The target is the small ribosomal subunit protein uS11, a component of the ribosome's small subunit, and its sequence is: MVKKVKKEKKYVAVGNAYVTTSFNNTKITITDTNGNVIAWCSSGINKFKGAKKSTPFAAQTNAEIACKKARDFGLKNIIYLYIKGPGAGKESAARVISQYFKVQYIKEITPVPHNGCRPRKKRRV
The binder is a 64-residue minibinder, and its starting sequence is: PPFPKSPAEHRRLLRRYKREGESIAHLIMEPREPISLEMVLALSRVAREEGALSTEFPLPPGSQ

Predicted starting complex, target first:
Amino acid sequence: MVKKVKKEKKYVAVGNAYVTTSFNNTKITITDTNGNVIAWCSSGINKFKGAKKSTPFAAQTNAEIACKKARDFGLKNIIYLYIKGPGAGKESAARVISQYFKVQYIKEITPVPHNGCRPRKKRRV
Amino acid sequence: PPFPKSPAEHRRLLRRYKREGESIAHLIMEPREPISLEMVLALSRVAREEGALSTEFPLPPGSQ
Repeated sequence: MVKKVKKEKKYVAVGNAYVTTSFNNTKITITDTNGNVIAWCSSGINKFKGAKKSTPFAAQTNAEIACKKARDFGLKNIIYLYIKGPGAGKESAARVISQYFKVQYIKEITPVPHNGCRPRKKRRV
Repeated sequence: PPFPKSPAEHRRLLRRYKREGESIAHLIMEPREPISLEMVLALSRVAREEGALSTEFPLPPGSQ
């Protein structure tokens, strides 16, 4: 008896998501639990949209693209959703990711400038 | 300490911790009830404004 061989993509049910924003760039990266990237999207792909280059809209679009790619791997759960960087796009991307997948932890990290972190005590009474 | 029910309550709690000498640099926020994403983002925003470096939210089932 010959078994039917199905050509299936690698299946990844659980993973992590990373939303990294900067000035006009929102990068969405989705990995498996071992850190292997299964899907990503960044604002550079959609740079030529002349009508709307707003970070929130681009971030939503990038997140949708990355999430759709990750769903092709069978992704259902995100253990950690990491959010890093300034700007309004991170909230939009987080909403999309939370709509596509079940998220267990959300971790937001405030950006700390490498050489711009001044001592907090510049003013004294 | 009870989980804050609003951004304003969270700010008052963090300010109290600072007055008492507690570190708020890394916050683990453990809601006992399902919590909306908008509330998570609002509480994180307040924490950042008060000087926290990171916030982490374990999400109860039903939070989405």

The site in question on the target has three parts. One is a helix carrying K90, E91, A94, R95 and S98. The second is a set of strand residues: Y80, I83, Y105, I106, K107, E108 and I109, with R123, R124 and V125 further along the chain. The third is the loops around them, including V103, Q104, T110, V112, R120, K121 and K122. The patch mixes many positive charges with a few greasy residues and two acids, E91 and E108. The binder has two helices and two short strands, and at the outset the model can't place it on the target with any confidence. Nothing here is measured: the structures are modelled, and each effect comes from comparing how a structure prediction model scores the interface before and after a change.

How's binding affected by L41D?

Negatively, by prediction, so the starting design remains the running best. Residue 41 lies in the binder's second helix. Neither the leucine nor the aspartate version is placed reliably, so no contact can explain the result. The swap does trade a greasy side chain for a charged one, which may cost the helix a nonpolar surface.

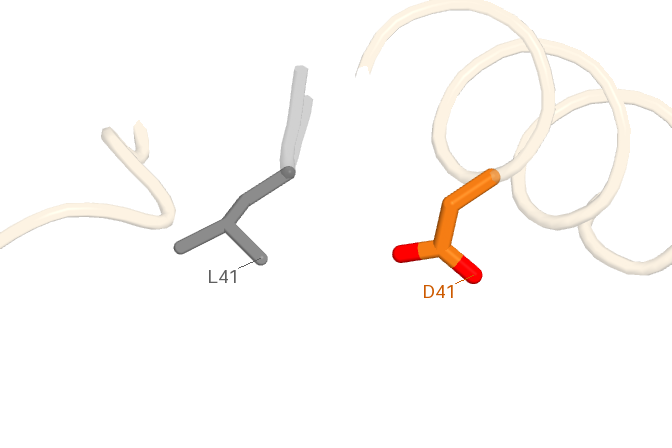
Close-up of L41D, with the old binder laid onto the new pose: the old side chain is gray and the new one orange, target residues are blue in these views, and here none is close enough to be drawn. The close-ups each come from a single predicted structure, whose polar contacts are dashed; the discussion ignores those that don't recur across predictions.

With respect to the target, would you kindly let me know whether the V40R variant is predicted to be an improvement on the running best?

No, it's predicted to be a step backward, and V40 stays. This is the neighboring position in helix 2, where arginine brings length and positive charge in place of a compact, nonpolar valine. The pose is unreliable before and after, so the contacts can't say why. One plausible inference is that another positive charge suits a lysine- and arginine-rich target poorly.

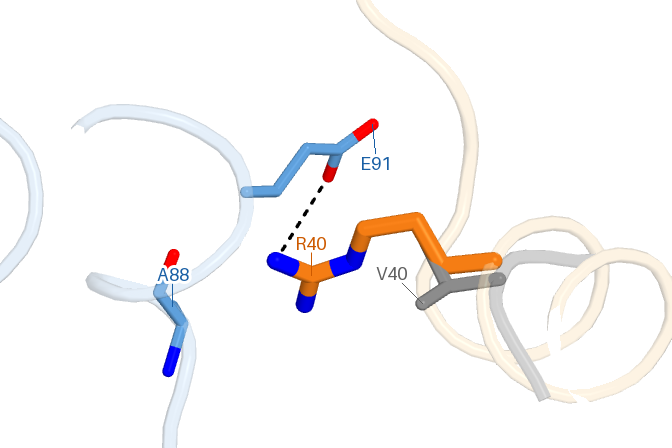
Close-up of V40R, with the old binder laid onto the new pose and target residues A88 and E91 drawn.

My supervisor asked me to check this, so I would be grateful for your help: is the S54K version of the binder a better binder than the running best?

No, it's predicted to be the poorer binder, and S54 is retained. Residue 54 sits in the binder's second strand. Lysine replaces a small, neutral side chain with a long, positive one. Again there is no trustworthy pose on either side of the swap, so charge repulsion is only a possible reason.

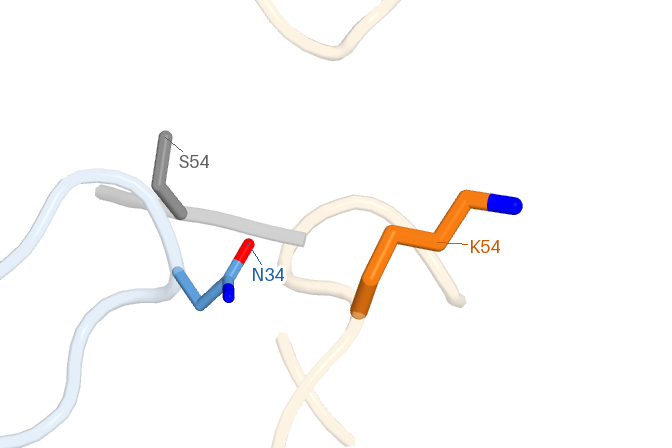
Close-up of S54K, with the old binder laid onto the new pose and target residue N34 drawn.

Tag the L37W variant with one of: better, worse, tie.

Worse, as predicted, so L37 stays. The position is in helix 2, one turn before L41. Tryptophan is still largely nonpolar but much bulkier than leucine, so size may be the problem. With neither version confidently placed, that remains a guess.

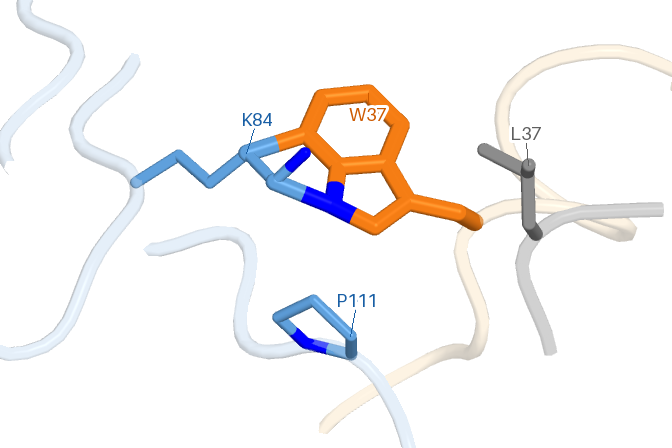
Close-up of L37W, with the old binder laid onto the new pose and target residues K84 and P111 drawn.

How's binding affected by F57M?

Negatively, according to the prediction, and the starting design is still the running best. F57 belongs to strand 2. Methionine keeps the position greasy but gives up the aromatic ring, which may matter here. The model settles on no dependable pose for either version, so there are no contacts to support the idea.

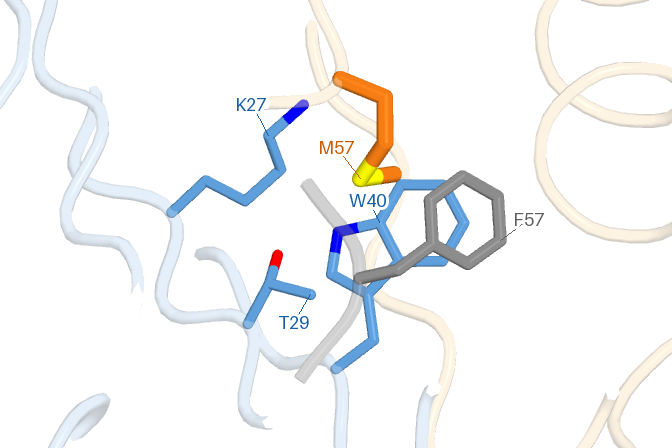
Close-up of F57M, with the old binder laid onto the new pose and target residues K27, T29 and W40 drawn.

With respect to the target, would you kindly let me know whether the double variant E20R/T55V is predicted to be an improvement on the running best?

Yes, it's a predicted improvement, and both swaps carry forward. Before them, neither residue had a reliable place against the target. Now R20, at the end of helix 1, still has no lasting contact, while V55, in strand 2, forms a backbone-to-backbone hydrogen bond with the target's E108. Valine's branched side chain generally favors strands, which may help. Since the two swaps arrive together, though, neither can be given the credit from this result alone.

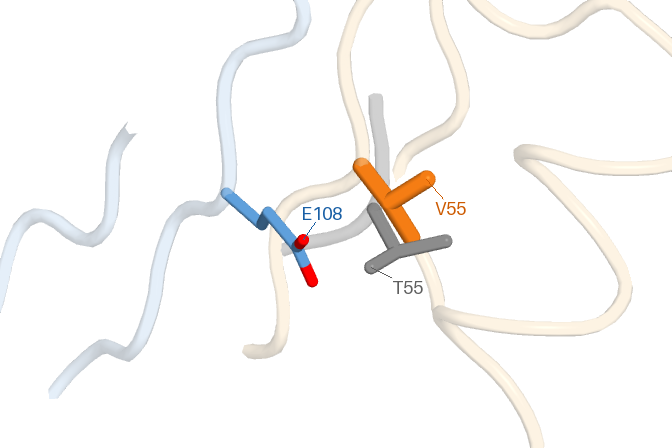
Close-up of T55V, with target residue E108 drawn.

My supervisor asked me to check this one too: is the A52E version of the binder a better binder than the running best?

No, it's predicted to be a far poorer binder, so A52 stays. In the running best, this loop residue just precedes strand 2 and makes only marginal contact with the target's T110. With glutamate there, the confident placement disappears altogether. The small contact that A52 had doesn't explain so large a drop; perhaps the loop has little room for a larger, charged side chain.

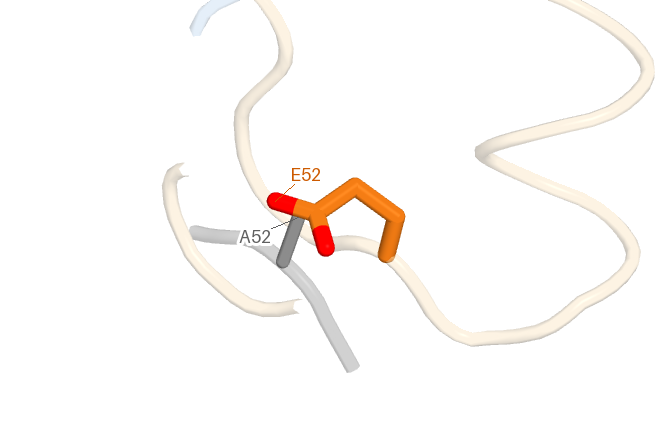
Close-up of A52E, with no target residue close enough to be drawn.

Tag the V55H variant with one of: better, worse, tie.

Worse, and by a wide margin in the prediction; V55 is kept. The valine's backbone pairs with that of the target's E108. Histidine could in principle form the same backbone bond, yet the model no longer finds a reliable pose. The likely difference is the side chain, which is now polar and ring-shaped instead of compact and greasy.

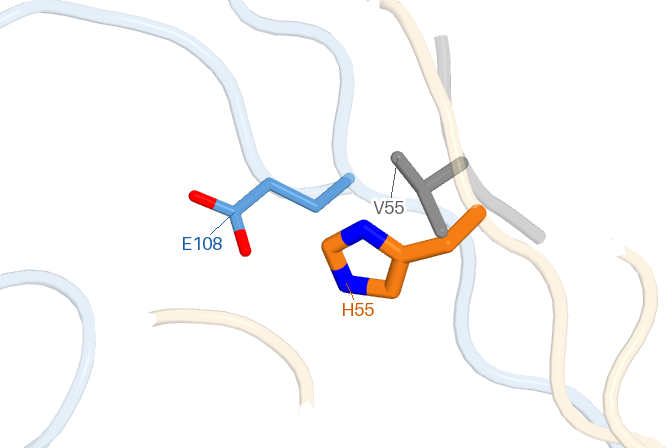
Close-up of V55H, with target residue E108 drawn.

How's binding affected by V55S?

Very negatively, by prediction, and V55 stays again. Serine is small, so bulk can't be the objection this time. Even so, the dependable pose goes, and the backbone pairing with E108 goes with it. Histidine and serine share polarity, which suggests that this strand position wants a nonpolar side chain.

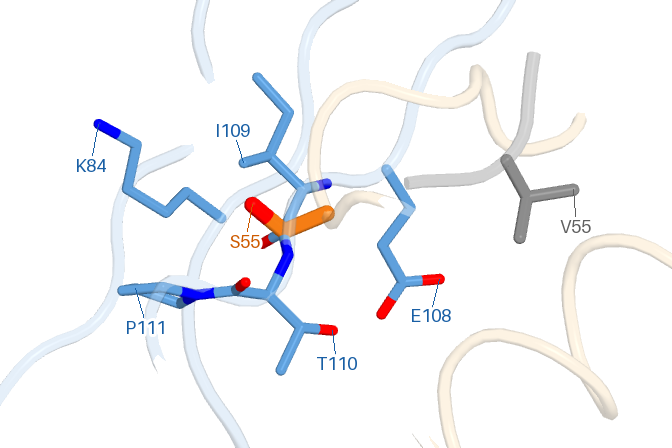
Close-up of V55S, laid onto the earlier design's pose, with target residues K84, E108, I109, T110 and P111 drawn.

With respect to the target, would you kindly let me know whether the L59I variant is predicted to be an improvement on the running best?

No, it's predicted to be a large step backward, so L59 remains. This leucine follows strand 2. Its side chain rests against the target's V103, Q104 and I106, and its backbone hydrogen-bonds with that of Q104. Isoleucine is just as greasy and the same size, but it is branched closer to the backbone. That change of shape may be what the site can't absorb, since the confident pose is lost with it.

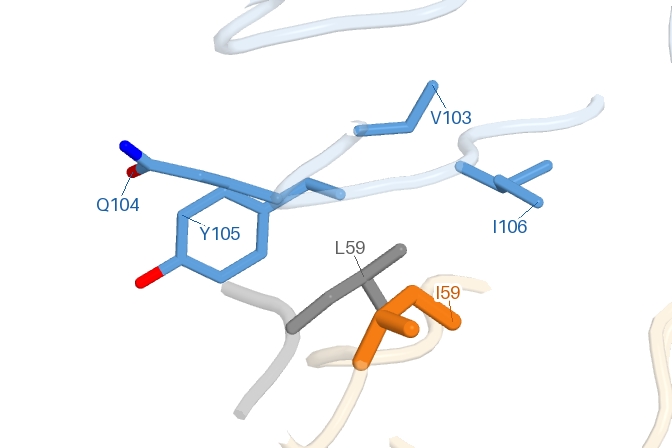
Close-up of L59I, with target residues V103, Q104, Y105 and I106 drawn.

My supervisor has another one to check: is the L41F version of the binder a better binder than the running best?

Yes, it's predicted to be the better binder, and F41 joins the running best. L41 in helix 2 touches only E91 on the target's helix. Phenylalanine keeps that contact and adds I83 and A94, both nonpolar. The gain comes despite a loss nearby, where the binder's E38 gives up its salt bridge with the target's R95. A larger greasy surface meeting greasy neighbors is a reasonable explanation, and it agrees with the poor showing of aspartate at the same position.

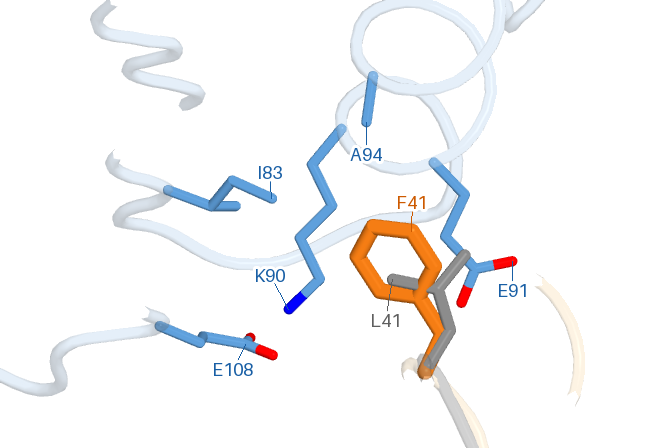
Close-up of L41F, with the old binder laid onto the new pose and target residues I83, K90, E91, A94 and E108 drawn.

Tag the E56F variant with one of: better, worse, tie.

Tie, as far as the prediction can tell, so the running best keeps E56. In strand 2, E56 hydrogen-bonds to the target's Y80 and lies against Y105 and K107. Phenylalanine gives up the hydrogen bond but rests against all three residues. Elsewhere, the binder's R48 gains contact with E108 while V40 loses I106. Aromatic contact seems to make up for the lost polar one, with no net benefit.

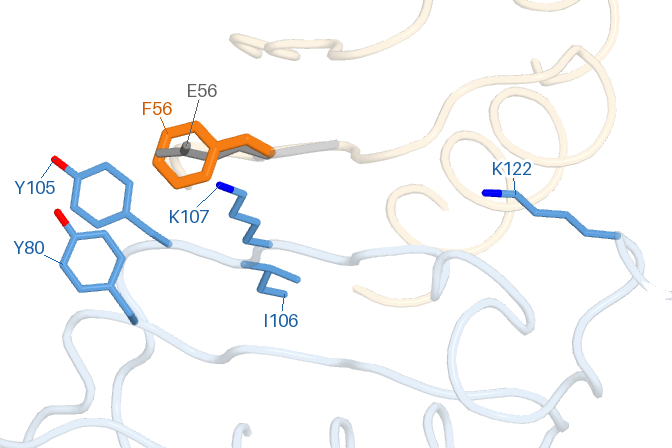
Close-up of E56F, with target residues Y80, Y105, I106, K107 and K122 drawn.

How's binding affected by H10L?

Positively, by prediction, and L10 is carried forward. Position 10 is in helix 1, and neither histidine nor leucine has a lasting contact with the target. The changes appear elsewhere: the binder's F41 now also lies against K90, and R48 reaches E108. Leucine may help the binder's own fold, but the contacts don't establish that.

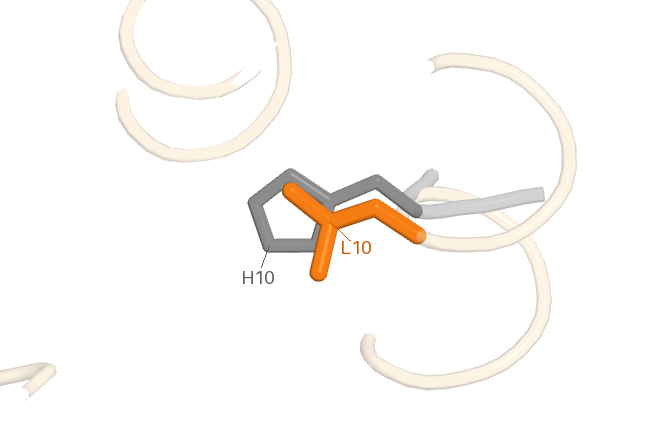
Close-up of H10L, with no target residue close enough to be drawn.

With respect to the target, would you kindly let me know whether the double variant L27Y/R45K is predicted to be an improvement on the running best?

No, it's a predicted step backward, and both original residues stay. L27, in the binder's first strand, lies against the target's R123, and tyrosine does the same. R45, in helix 2, has no steady partner, and neither does lysine. The binder's I24 and S54 even pick up contacts, with R123 and I109 respectively. The contacts therefore don't account for the decline, and the pairing leaves open which swap is responsible.

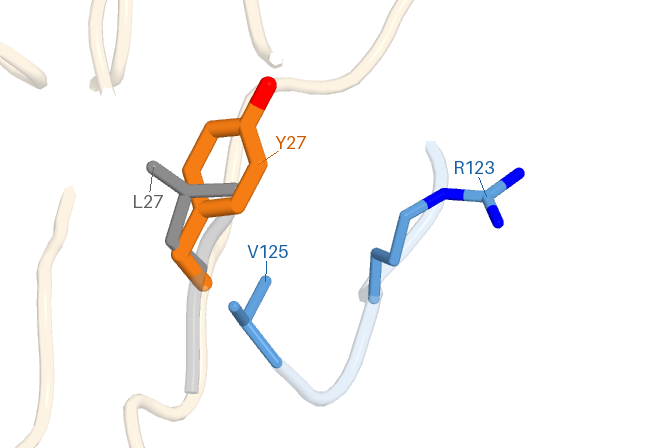
Close-up of L27Y, with target residues R123 and V125 drawn.

Here is another for my supervisor: is the F57Y version of the binder a better binder than the running best?

No, it's predicted to be a poorer one, so F57 stays. F57 pairs backbone to backbone with the target's I106. Tyrosine keeps that bond and adds side-chain contact with I106. Meanwhile F41 loses K90, and R48 trades E108 for T110. Tyrosine is aromatic but carries a polar hydroxyl, while methionine was greasy but had no ring. Both fall short, so the position may favor a ring that is purely nonpolar.

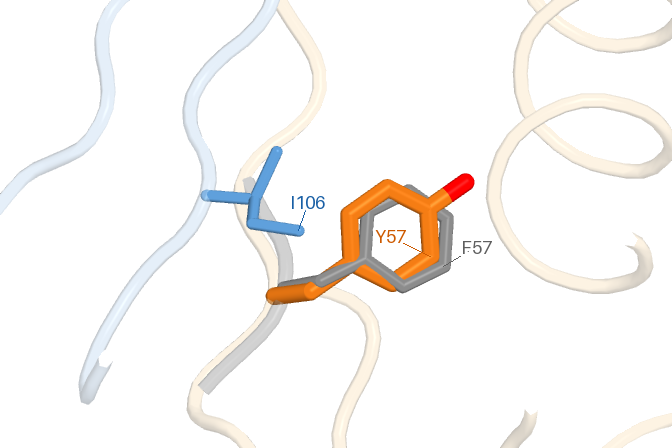
Close-up of F57Y, with target residue I106 drawn.

Tag the P4V variant with one of: better, worse, tie.

Worse, in the model's prediction, and P4 is retained. This residue is in the loop ahead of helix 1, where it touches the target's V125. Valine touches V125 too, and I24 and S54 gain contacts with R123 and I109. Nothing in that list explains the loss. Proline is the more rigid residue, so a looser chain end is possible but unproven.

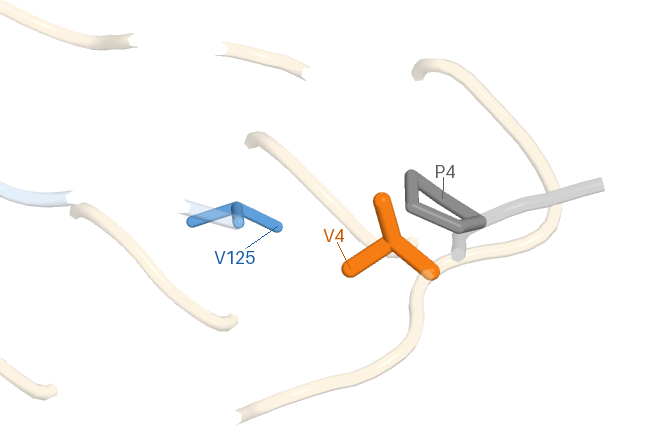
Close-up of P4V, with target residue V125 drawn.

How's binding affected by S23D?

It isn't, really, according to the prediction, so the running best keeps S23. This loop residue leads into strand 1, and its backbone hydrogen-bonds to the target's R123. Aspartate preserves that bond and adds a salt bridge with R120. Opposite charges suit each other, but the new pair brings no clear predicted gain, perhaps because freeing both charges from water offsets it.

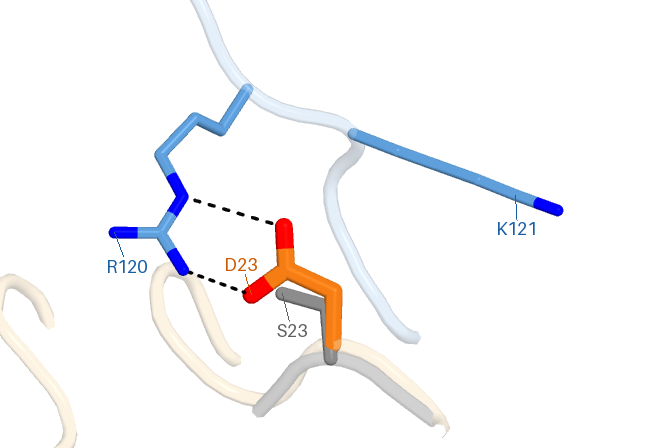
Close-up of S23D, with target residues R120 and K121 drawn.

With respect to the target, would you kindly let me know whether the double variant L27D/A52P is predicted to be an improvement on the running best?

No, it's predicted to be a very large step backward, and neither swap is kept. L27 had been resting against R123, and A52 had only a slight contact with T110. With both replaced, the confident pose is gone. Aspartate removes a greasy side chain from strand 1, and proline stiffens the loop before strand 2. Either could be at fault, and the combined result can't separate them.

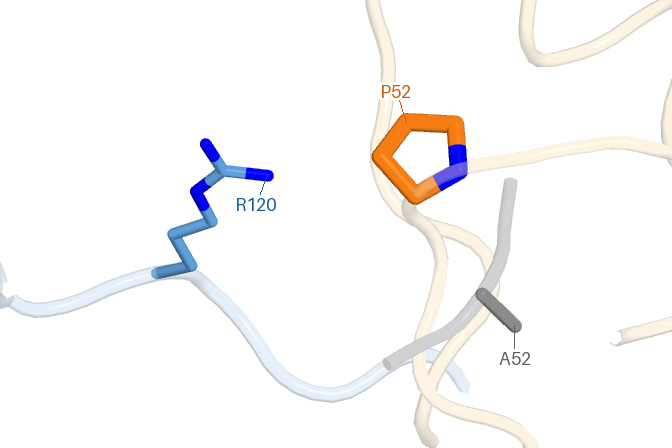
Close-up of A52P, laid onto the earlier design's pose, with target residue R120 drawn.

The overall best is therefore the design carrying E20R, T55V, L41F and H10L, which is predicted to be far better than the start and has a confidently modelled interface. Its sequence is: PPFPKSPAELRRLLRRYKRRGESIAHLIMEPREPISLEMVFALSRVAREEGALSVEFPLPPGSQ

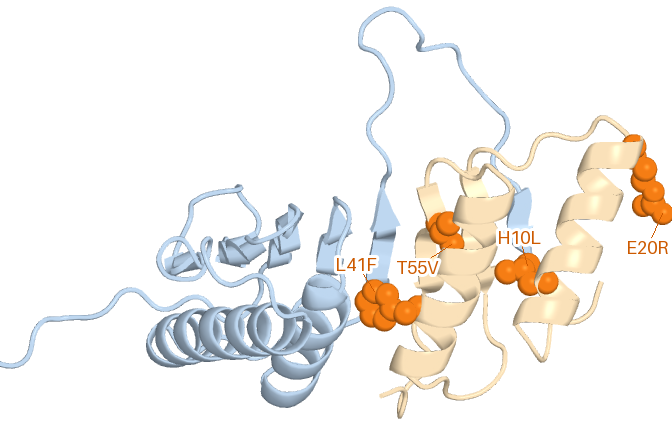
The whole final complex, with the target in pale blue, the binder in pale orange, and the side chains that differ from the start as orange spheres.

So what does this target want from a binder? The predictions favor a binder that lines its two strands up with the target's. In strand 2 and its flanks, the backbones of L53, V55, F57 and L59 pair with T110, E108, I106 and Q104. In strand 1, H26, I28 and E30 pair with R123 and V125. Position 55 appears to need a compact, nonpolar side chain, since both polar replacements fail badly. Position 57 does best with phenylalanine among the three residues tried, and position 59 with leucine over isoleucine.

Helix 2 should offer a greasy face to the target's helix and the strand beside it. F41 against I83, K90, E91 and A94 is the clearest case, with L37 and V40 nearby touching R95 and I106. Charge at 41 or 40 and extra bulk at 37 are predicted to hurt, although those three tests began from a design without a reliable pose.

Charge works best where it has a partner. The binder's E22 and E30 meet R123 and R124, and its R48 meets E108, though R48 also sits near the like-charged K90. An added salt bridge isn't automatically a gain, as S23D shows, and E56 can become phenylalanine at no clear cost.

Finally, the predictions favor leaving A52 small and P4 in place, and treating L27 with care, since both changes there came paired with another swap. Residues that never touch the target can still matter, as H10L suggests, but the contacts don't reveal how.